# Reading replacements in a minibinder against a YrhA family protein

The target, a YrhA family protein from Gammaproteobacteria: MINDLIGKIRVTANRWGEVLEPEASKVELQGFTEKFKTKFGLEVPIQYEIFLKLVNGLEFNGLIIYGTKNSDNDPDASMLDIFEMNKIFNDSLMFNRLNVIAIGEDSSGLITYDKDTKKFQYRDRIGLDRVEQFSSFDEMLSVEIEKVI

The starting binder, a 75-residue minibinder: SKERRREKLRARLQAIRDVLMKRAEELSPEDREEMMAKLDELMEEVENAPDPNPDLYKLVQKLVEELHERLKRSQ

Computed backbone of the complex, before any changes:
């Protein structure tokens, strides 16, 4: 369960004096779902939306899951702003032609959502080759969190 | 949070360095030297930046693309 995984991360982060991002507000989520559909042409995956209702973006031990943050209003949020990060990645033809949405990353790879298959993928950072594929956001998050404890 | 951004950029550059070192023999001596020089310069810029910002992340992504293209040419 995502609640349990986030709880474990929160305990660990608190040991280091770190506090996870708060949940996205209802207003933030409403604006986000409209923008997501406009920019990407897809509905927000349901489990990703549930995640955002618990923590609006995650930054833990090198694992990053983007959120609804608007980097125009908070410079520190730029690496948790899914729209800004995808703008950066889509400057690359290599990334752009994959027809994916970047939803997170770690030092070695990107986590992408395939716009055609609606599956989540872990991709090598250098070549963007698909290393793993997941049927759901929850499955993907579980695997990725286990890598960083 | 500036230090968290710096740490993330450093980790990205270290991952690039690891690939470069692991696959160095796949590159020409010129490509290896050029990629190492660009990597070293960007690592220094990340460490010395008073406020590591999204523009630095864009430069890191450009470096990733360049390494990919040079490795692709060797195949």
């Amino acid at each position: 369960m995502i609640n349990d995984l986030i709880g474990k991360i929160r305990v660990t982060a608190n040991r280091w004096g770190e506090v996870l991002e708060p949940e996205a507000s209802k207003v933030e989520l409403q604006g986000f779902t409209e923008k997501f559909k406009t920019k990407f042409g897809l509905e927000v995956p349901i489990q990703y939306e549930i995640f955002l209702k618990l923590v609006n973006g995650l930054e833990f031990n090198g694992l990053i899951i983007y959120g609804t943050k608007n980097s125009d209003n908070d410079p520190d949020a730029s690496m948790l702003d899914i729209f800004e990060m995808n703008k950066i990645f889509n400057d690359s033809l290599m990334f752009n032609r994959l027809n994916v949405i970047a939803i997170g990353e770690d030092s070695s790879g990107l986590i992408t959502y395939d716009k055609d298959t609606k599956k989540f993928q872990y991709r090598d950072r250098i070549g963007l080759d698909r290393v793993e594929q997941f049927s759901s956001f929850d499955e993907m998050l579980s695997v990725e969190i286990e890598k960083v404890i | 949070s500036k230090e968290r951004r710096r740490e993330k950029l450093r980790a990205r550059l270290q991952a690039i360095r690891d690939v470069l070192m692991k696959r160095a023999e796949e590159l020409s001596p010129e490509d290896r030297e050029e990629m190492m020089a660009k990597l070293d310069e960007l690592m220094e810029e990340v460490e010395n930046a008073p406020d590591p910002n999204p523009d630095l992340y864009k430069l890191v992504q450009k470096l990733v693309e360049e390494l990919h293209e040079r490795l692709k040419r060797s195949q």

The site combines acidic target residues (E59, D76, E105), nonpolar ones (M79, M85, I88, F89, M94) and a loop carrying R125, I126 and G127. The binder meets it with helix 1 and helix 3.

All structures and effects here come from computational prediction, and real binding may differ. Each step alters the parent, meaning the best design so far, and is compared with it.

## Step 1: K8E/A15V/Y57W/Q61S

How is binding affected by K8E/A15V/Y57W/Q61S?

Prediction: Negatively, so the parent stays.

In helix 1, K8 forms a salt bridge with target E59, while A15 only grazes target S107. In helix 3, Y57 hydrogen-bonds to target E105 and, like Q61, rests against target F89. The variant has no reliable placement. Glutamate could repel E59 and tryptophan lacks tyrosine's hydroxyl, but these effects cannot be separated.

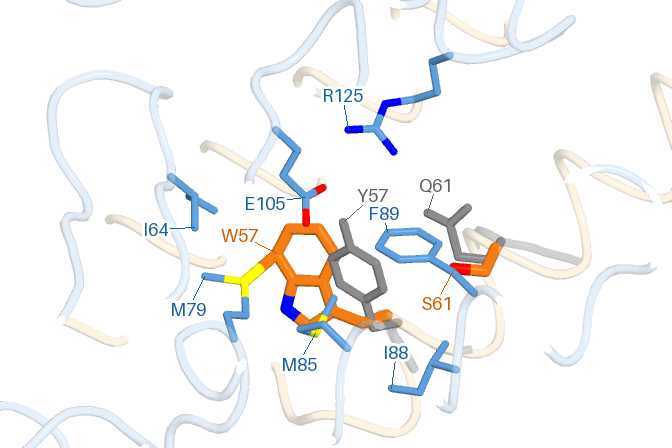
Y57W/Q61S near target M79, F89 and E105, with old side chains gray, new ones orange and target residues blue. Each close-up shows one of several predicted models, with close polar atoms joined by dashes; a bond that most other predictions lack is treated as absent in the text.

## Step 2: A15F

Is A15F worth making?

Prediction: Probably, yes. A gain in binding is expected, and this becomes the parent.

Where alanine hardly reaches target S107, phenylalanine lies against target S107, S108, R125 and I126. Binder H68 also gains contact with target G127. The ring seems to fill space that a methyl group leaves empty between helix 1 and these loops.

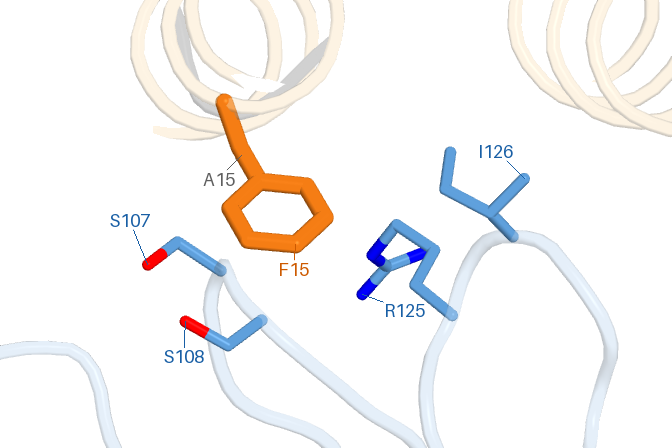
A15F with target S107, S108, R125 and I126.

## Step 3: H68K

Is the H68K variant worth synthesizing for tighter binding?

Prediction: No, it probably binds far worse. We keep the parent.

H68, in helix 3, nestles against target M94, I126 and G127. With lysine, no dependable complex emerges. A compact ring plausibly suits this largely nonpolar spot better than a flexible, charged chain.

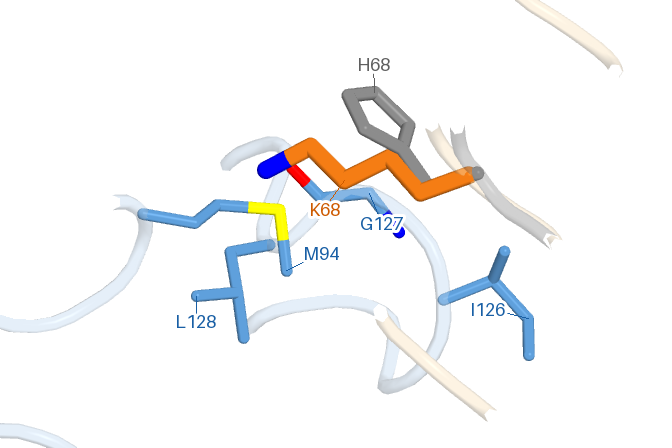
H68K laid onto the earlier design's pose, with target M94, I126 and G127.

## Step 4: R5K/R12E/E65P/L67Q

Is R5K/R12E/E65P/L67Q a stronger binder?

Prediction: No, a much weaker one, and it is dropped.

R5 hydrogen-bonds to the backbone of target D76 and A77, R12 pairs with target E105, E65 hydrogen-bonds to target S92, and L67 touches target I126. The variant's position is uncertain. Reversing the charge beside E105, putting proline in a helix and making a nonpolar contact polar could each contribute.

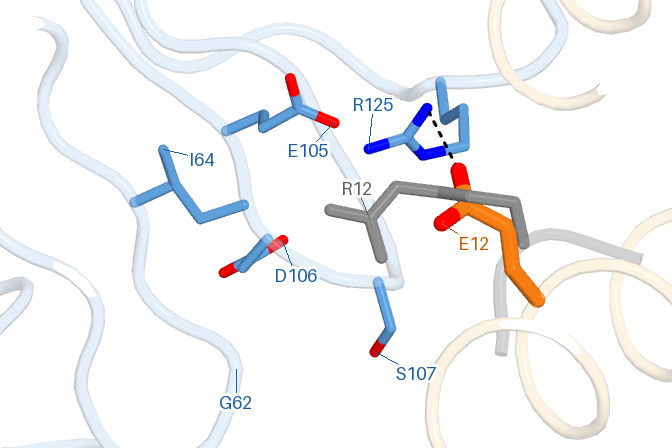
R12E with target E105, S107 and R125.

## Step 5: K2V/R4A/Q14M/K58E

Suppose K2V/R4A/Q14M/K58E were present. Would the binder become poorer?

Prediction: Yes, much poorer. The parent stands.

K2 and R4 form salt bridges with target D76 and E18, respectively. K58 leans on target I88, and Q14 has no lasting contact. The variant finds no clear binding position. Stripping positive charge from a binder facing acidic residues may matter, though no replacement is isolated.

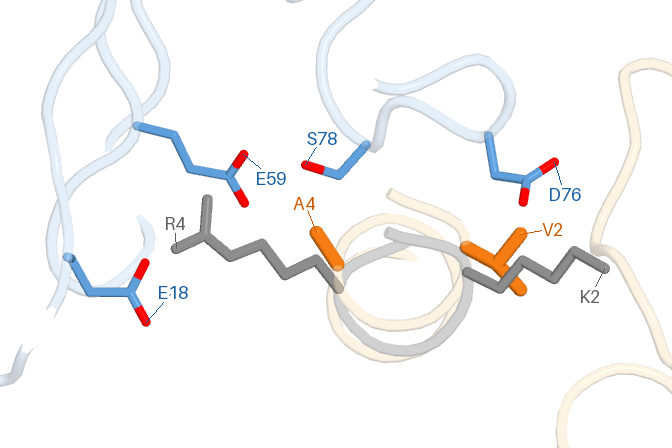
R4A/K2V laid onto the earlier design's pose, with target E18, E59 and D76.

## Step 6: V64R

In which direction does V64R shift affinity?

Prediction: Sharply downward, so valine stays.

V64, in helix 3, sits against target R125 and I126. The arginine variant cannot be placed reliably. Its long, positive side chain would probably crowd this loop and repel R125.

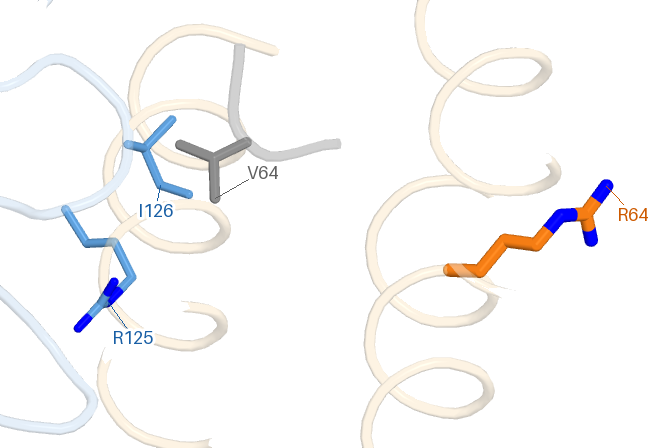
V64R laid onto the earlier design's pose, with target R125 and I126.

## Step 7: K2R/R4E/F15R/K58P

What does K2R/R4E/F15R/K58P do to binding?

Prediction: It weakens it, and the parent is retained.

No trustworthy arrangement replaces the parent's contacts. K2R preserves the charge facing target D76, but R4E reverses the one facing target E18. F15R trades the ring for a positive charge near target R125, and K58P may distort helix 3 beside target I88. The blame cannot be divided.

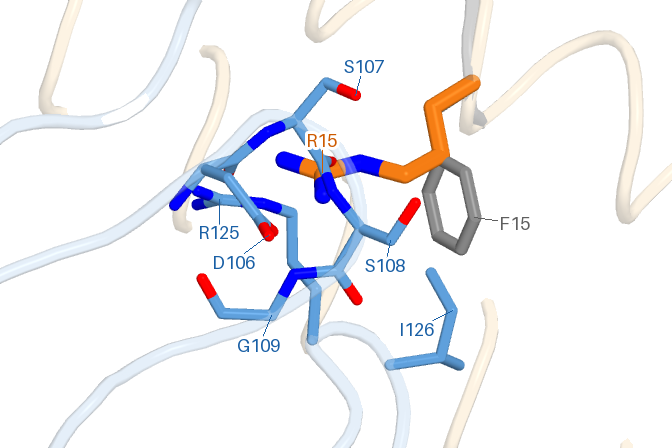
F15R laid onto the earlier design's pose, with target S107, S108, R125 and I126.

## Step 8: R4A/K22E/V64T/H68K

Would R4A/K22E/V64T/H68K be worth trying?

Prediction: Probably not; binding is expected to fall steeply. We set it aside.

K22 has no stable target contact, R4A removes the charge paired with target E18, and V64T adds a hydroxyl beside target R125 and I126. The complex is poorly defined. H68K gives a large predicted loss alone, so we learn little about its companions.

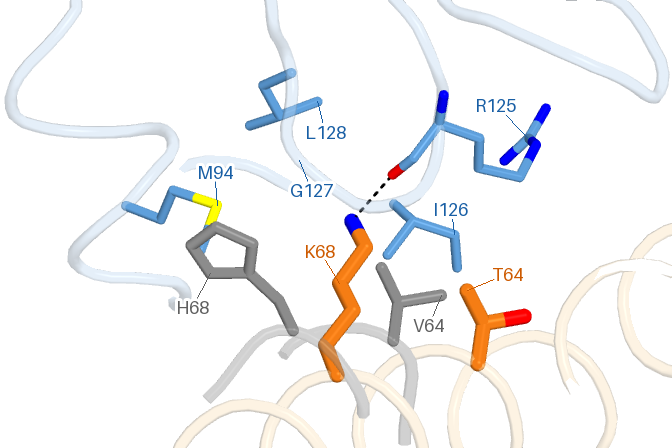
H68K/V64T with target M94, R125, I126 and G127.

## Step 9: R4H

If tighter binding is the goal, should we synthesize R4H?

Prediction: No, it probably binds worse. Arginine stays.

The salt bridge from R4 to target E18 disappears, and histidine only brushes target E18 and E59. Binder R5 gains a salt bridge with target D74, apparently without compensating. Shorter and mostly neutral, histidine may suit these acidic neighbours less well.

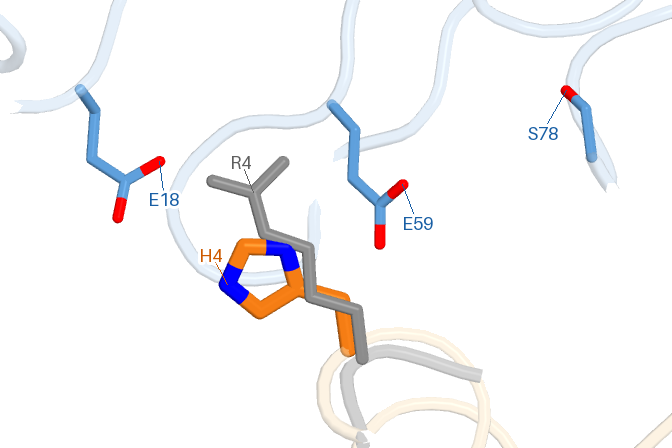
R4H with target E18, E59 and S78.

## Step 10: K8R

Does K8R make a stronger binder?

Prediction: Yes, stronger, and it is the new parent.

In the current parent, K8 touches target I64 and hydrogen-bonds to the backbone of target S78. Arginine gives up that bond but forms a salt bridge with target E59 and lies against E59, I64 and M79. Binder R4 also gains contact with E59. Arginine's reach and broad charged tip probably help it engage acidic and nonpolar neighbours together.

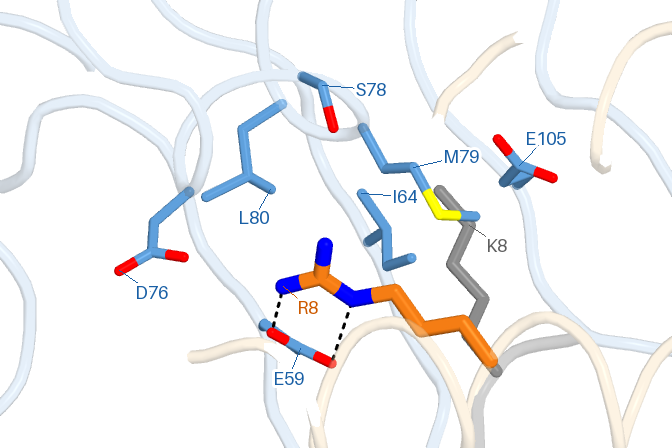
K8R with target E59, I64, S78 and M79.

## Step 11: E65L

Suppose we introduce E65L. Would binding suffer?

Prediction: Yes, severely, so glutamate remains.

Here E65, in helix 3, only skims target S92, L93 and M94, yet the leucine variant has no convincing placement. Such light contacts do not explain so large an effect, although leucine cannot make the hydrogen bond to S92 seen in earlier parents.

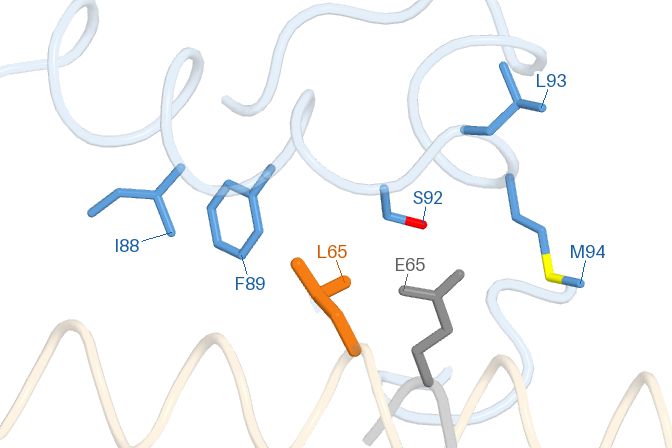
E65L with target S92, L93 and M94.

## Step 12: Q61G

Which way does Q61G move affinity?

Prediction: Far downward. The parent is unchanged.

Q61 rests on target F89 and hydrogen-bonds to target R125. With glycine, the binding position becomes uncertain. Removing the side chain probably uncovers F89, and glycine may also loosen helix 3.

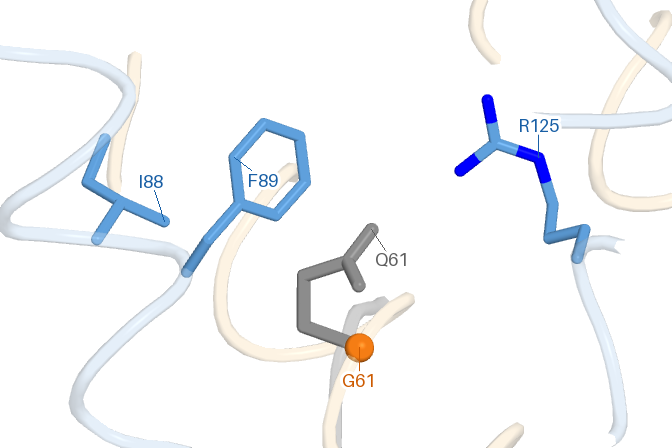
Q61G with target I88, F89 and R125.

## Step 13: R5K/D18E/Q61I/V64T

How does binding respond to R5K/D18E/Q61I/V64T?

Prediction: Positively, and all four replacements carry forward.

R5 only grazes target D76, S78 and M79, whereas K5 settles against target A77. Binder position 18 has no lasting contact either way. I61 keeps the contact with target F89 without the hydrogen bond to target R125, suggesting that covering F89 matters more. T64, similar in size to valine, still meets target R125 and I126, while binder L67 loses contact with I126. No single replacement can take the credit.

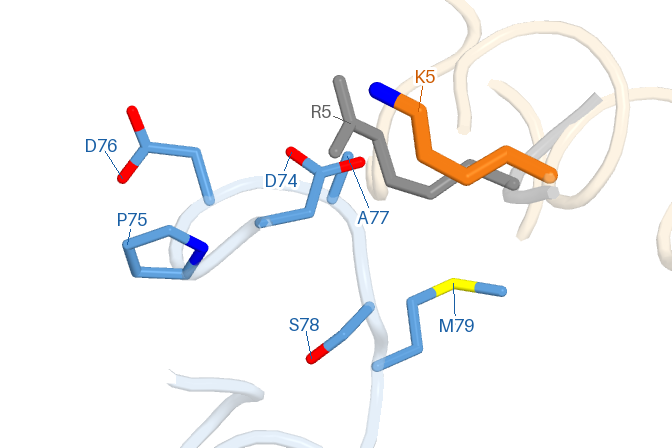
R5K with target D76, A77, S78 and M79.

## Step 14: V19A/P54A/Y57F/H68K

Is there a case for V19A/P54A/Y57F/H68K?

Prediction: Probably not; a large drop in binding is expected. We keep the parent.

V19A shortens a side chain touching target I126, while P54 only brushes target E84 and I88. Y57F removes the hydroxyl from a residue that hydrogen-bonds to target E105 and R125. No reliable complex results, but with H68K present again, we cannot say what that hydroxyl is worth.

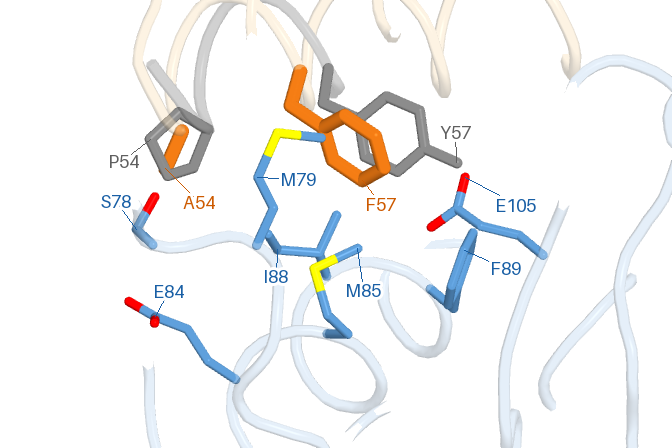
Y57F/P54A with target M85, I88, F89 and E105.

## Step 15: F15W/I16A/P54I/E65L

Does F15W/I16A/P54I/E65L merit synthesis as a tighter binder?

Prediction: No, it likely binds far worse, and it is discarded.

I16 and P54 make only glancing contacts, near target I126 and I88 respectively. Tryptophan may overfill the space F15 occupies, and E65L removes this parent's hydrogen bond to target S92. The variant cannot be positioned with confidence. Since E65L alone is predicted to be very costly, tryptophan's own effect remains unknown.

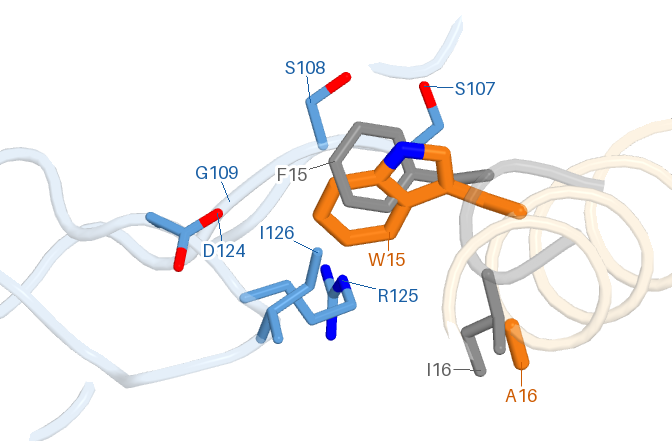
F15W/I16A with target S107, S108, R125 and I126.

## Step 16: K2A/R4K/M21E/L71F

Is the K2A/R4K/M21E/L71F variant stronger?

Prediction: Yes, stronger. It becomes the parent.

L71, in helix 3, has no lasting target contact, but F71 reaches target I126, and binder L67 regains contact there. Binder R8 adds a hydrogen bond to the backbone of target A77, while R12 fits less closely against target E105. A2 loses a faint contact with target D74, and position 21 stays clear of the target.

K4 only grazes target E59 and lacks the salt bridge to target E18, so that bridge appears dispensable here. Fuller coverage of I126 is a plausible source of the gain, but L71F is not tested alone.

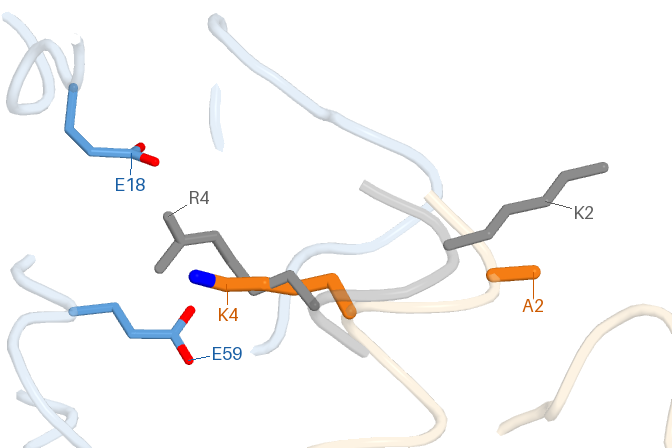
R4K/K2A with target E18 and E59.

## Step 17: E65S

Suppose E65S were present. Would we have a poorer binder?

Prediction: Yes, a far poorer one. Glutamate stays.

E65 both hydrogen-bonds to target S92 and lies against it. Serine keeps the bond but loses the close fit. Considering leucine too, this position may need length and polarity together, or the negative charge itself. The contacts do not fully explain the size of the loss.

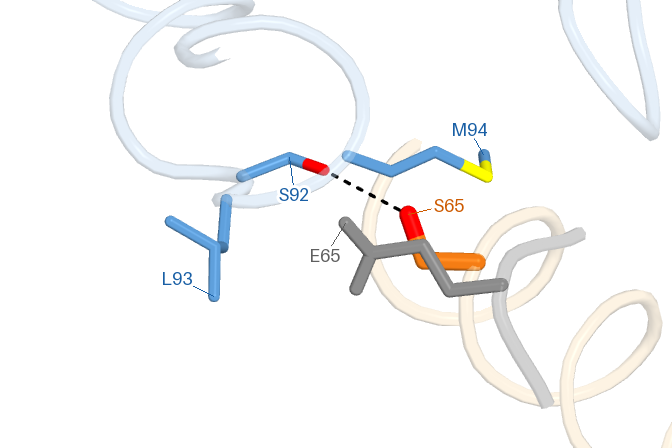
E65S with target S92, L93 and M94.

## Step 18: H68K

In this parent, which way does H68K shift affinity?

Prediction: Steeply downward, so histidine is retained.

Lysine still touches target M94 and G127, and adds a hydrogen bond to the G127 backbone, but loses target I126. Binder F15 and F71 also lose contact with I126, and Y57 sits less closely against target E105. Histidine seems to support the wider fit, which a new hydrogen bond does not restore.

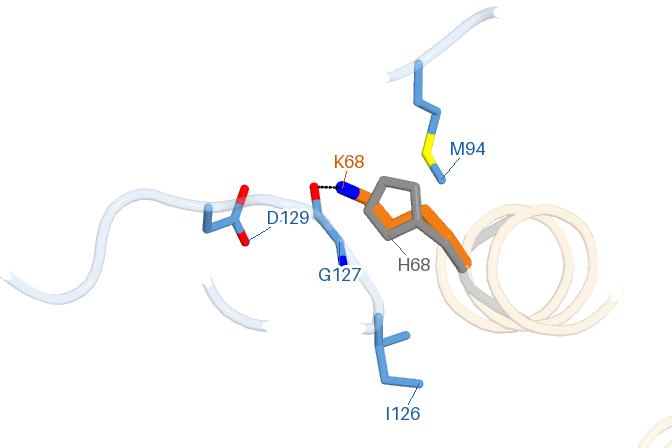
H68K with target M94, I126 and G127.

## What this target wants

The best design comes from step 16 and is predicted to bind far better than the start, with a confidently modelled interface. It carries K2A/R4K/R5K/K8R/A15F/D18E/M21E/Q61I/V64T/L71F.

Its sequence: SAEKKRERLRARLQFIREVLEKRAEELSPEDREEMMAKLDELMEEVENAPDPNPDLYKLVIKLTEELHERFKRSQ

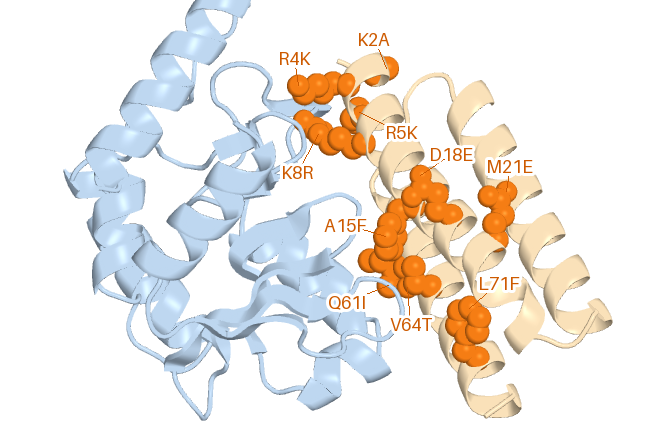
The final complex, with the target pale blue, the binder pale orange and side chains that differ from the start as orange spheres.

The predictions favor surrounding target I126, here with binder F15, V19, T64, L67, H68 and F71. Phenylalanine at 15 and histidine at 68 have the clearest individual support, and position 64 appears to suit a small, branched side chain.

They also favor positive charge facing the target's acidic residues: R8 toward E59, supported by a single replacement, and R12 toward E105 and K58 toward D91, supported mainly by modelled contacts. Along helix 3, the favored design has Y57 covering target M79, M85 and F89 while hydrogen-bonding to E105 and R125, a substantial side chain at 61 against F89, and glutamate at 65 beside S92.

The predictions argue against histidine at binder position 4, glycine at 61, arginine at 64, leucine or serine at 65, and lysine at 68. Charge reversals near the acidic residues and prolines within helix 3 also look risky, though they appear only in combination with other replacements.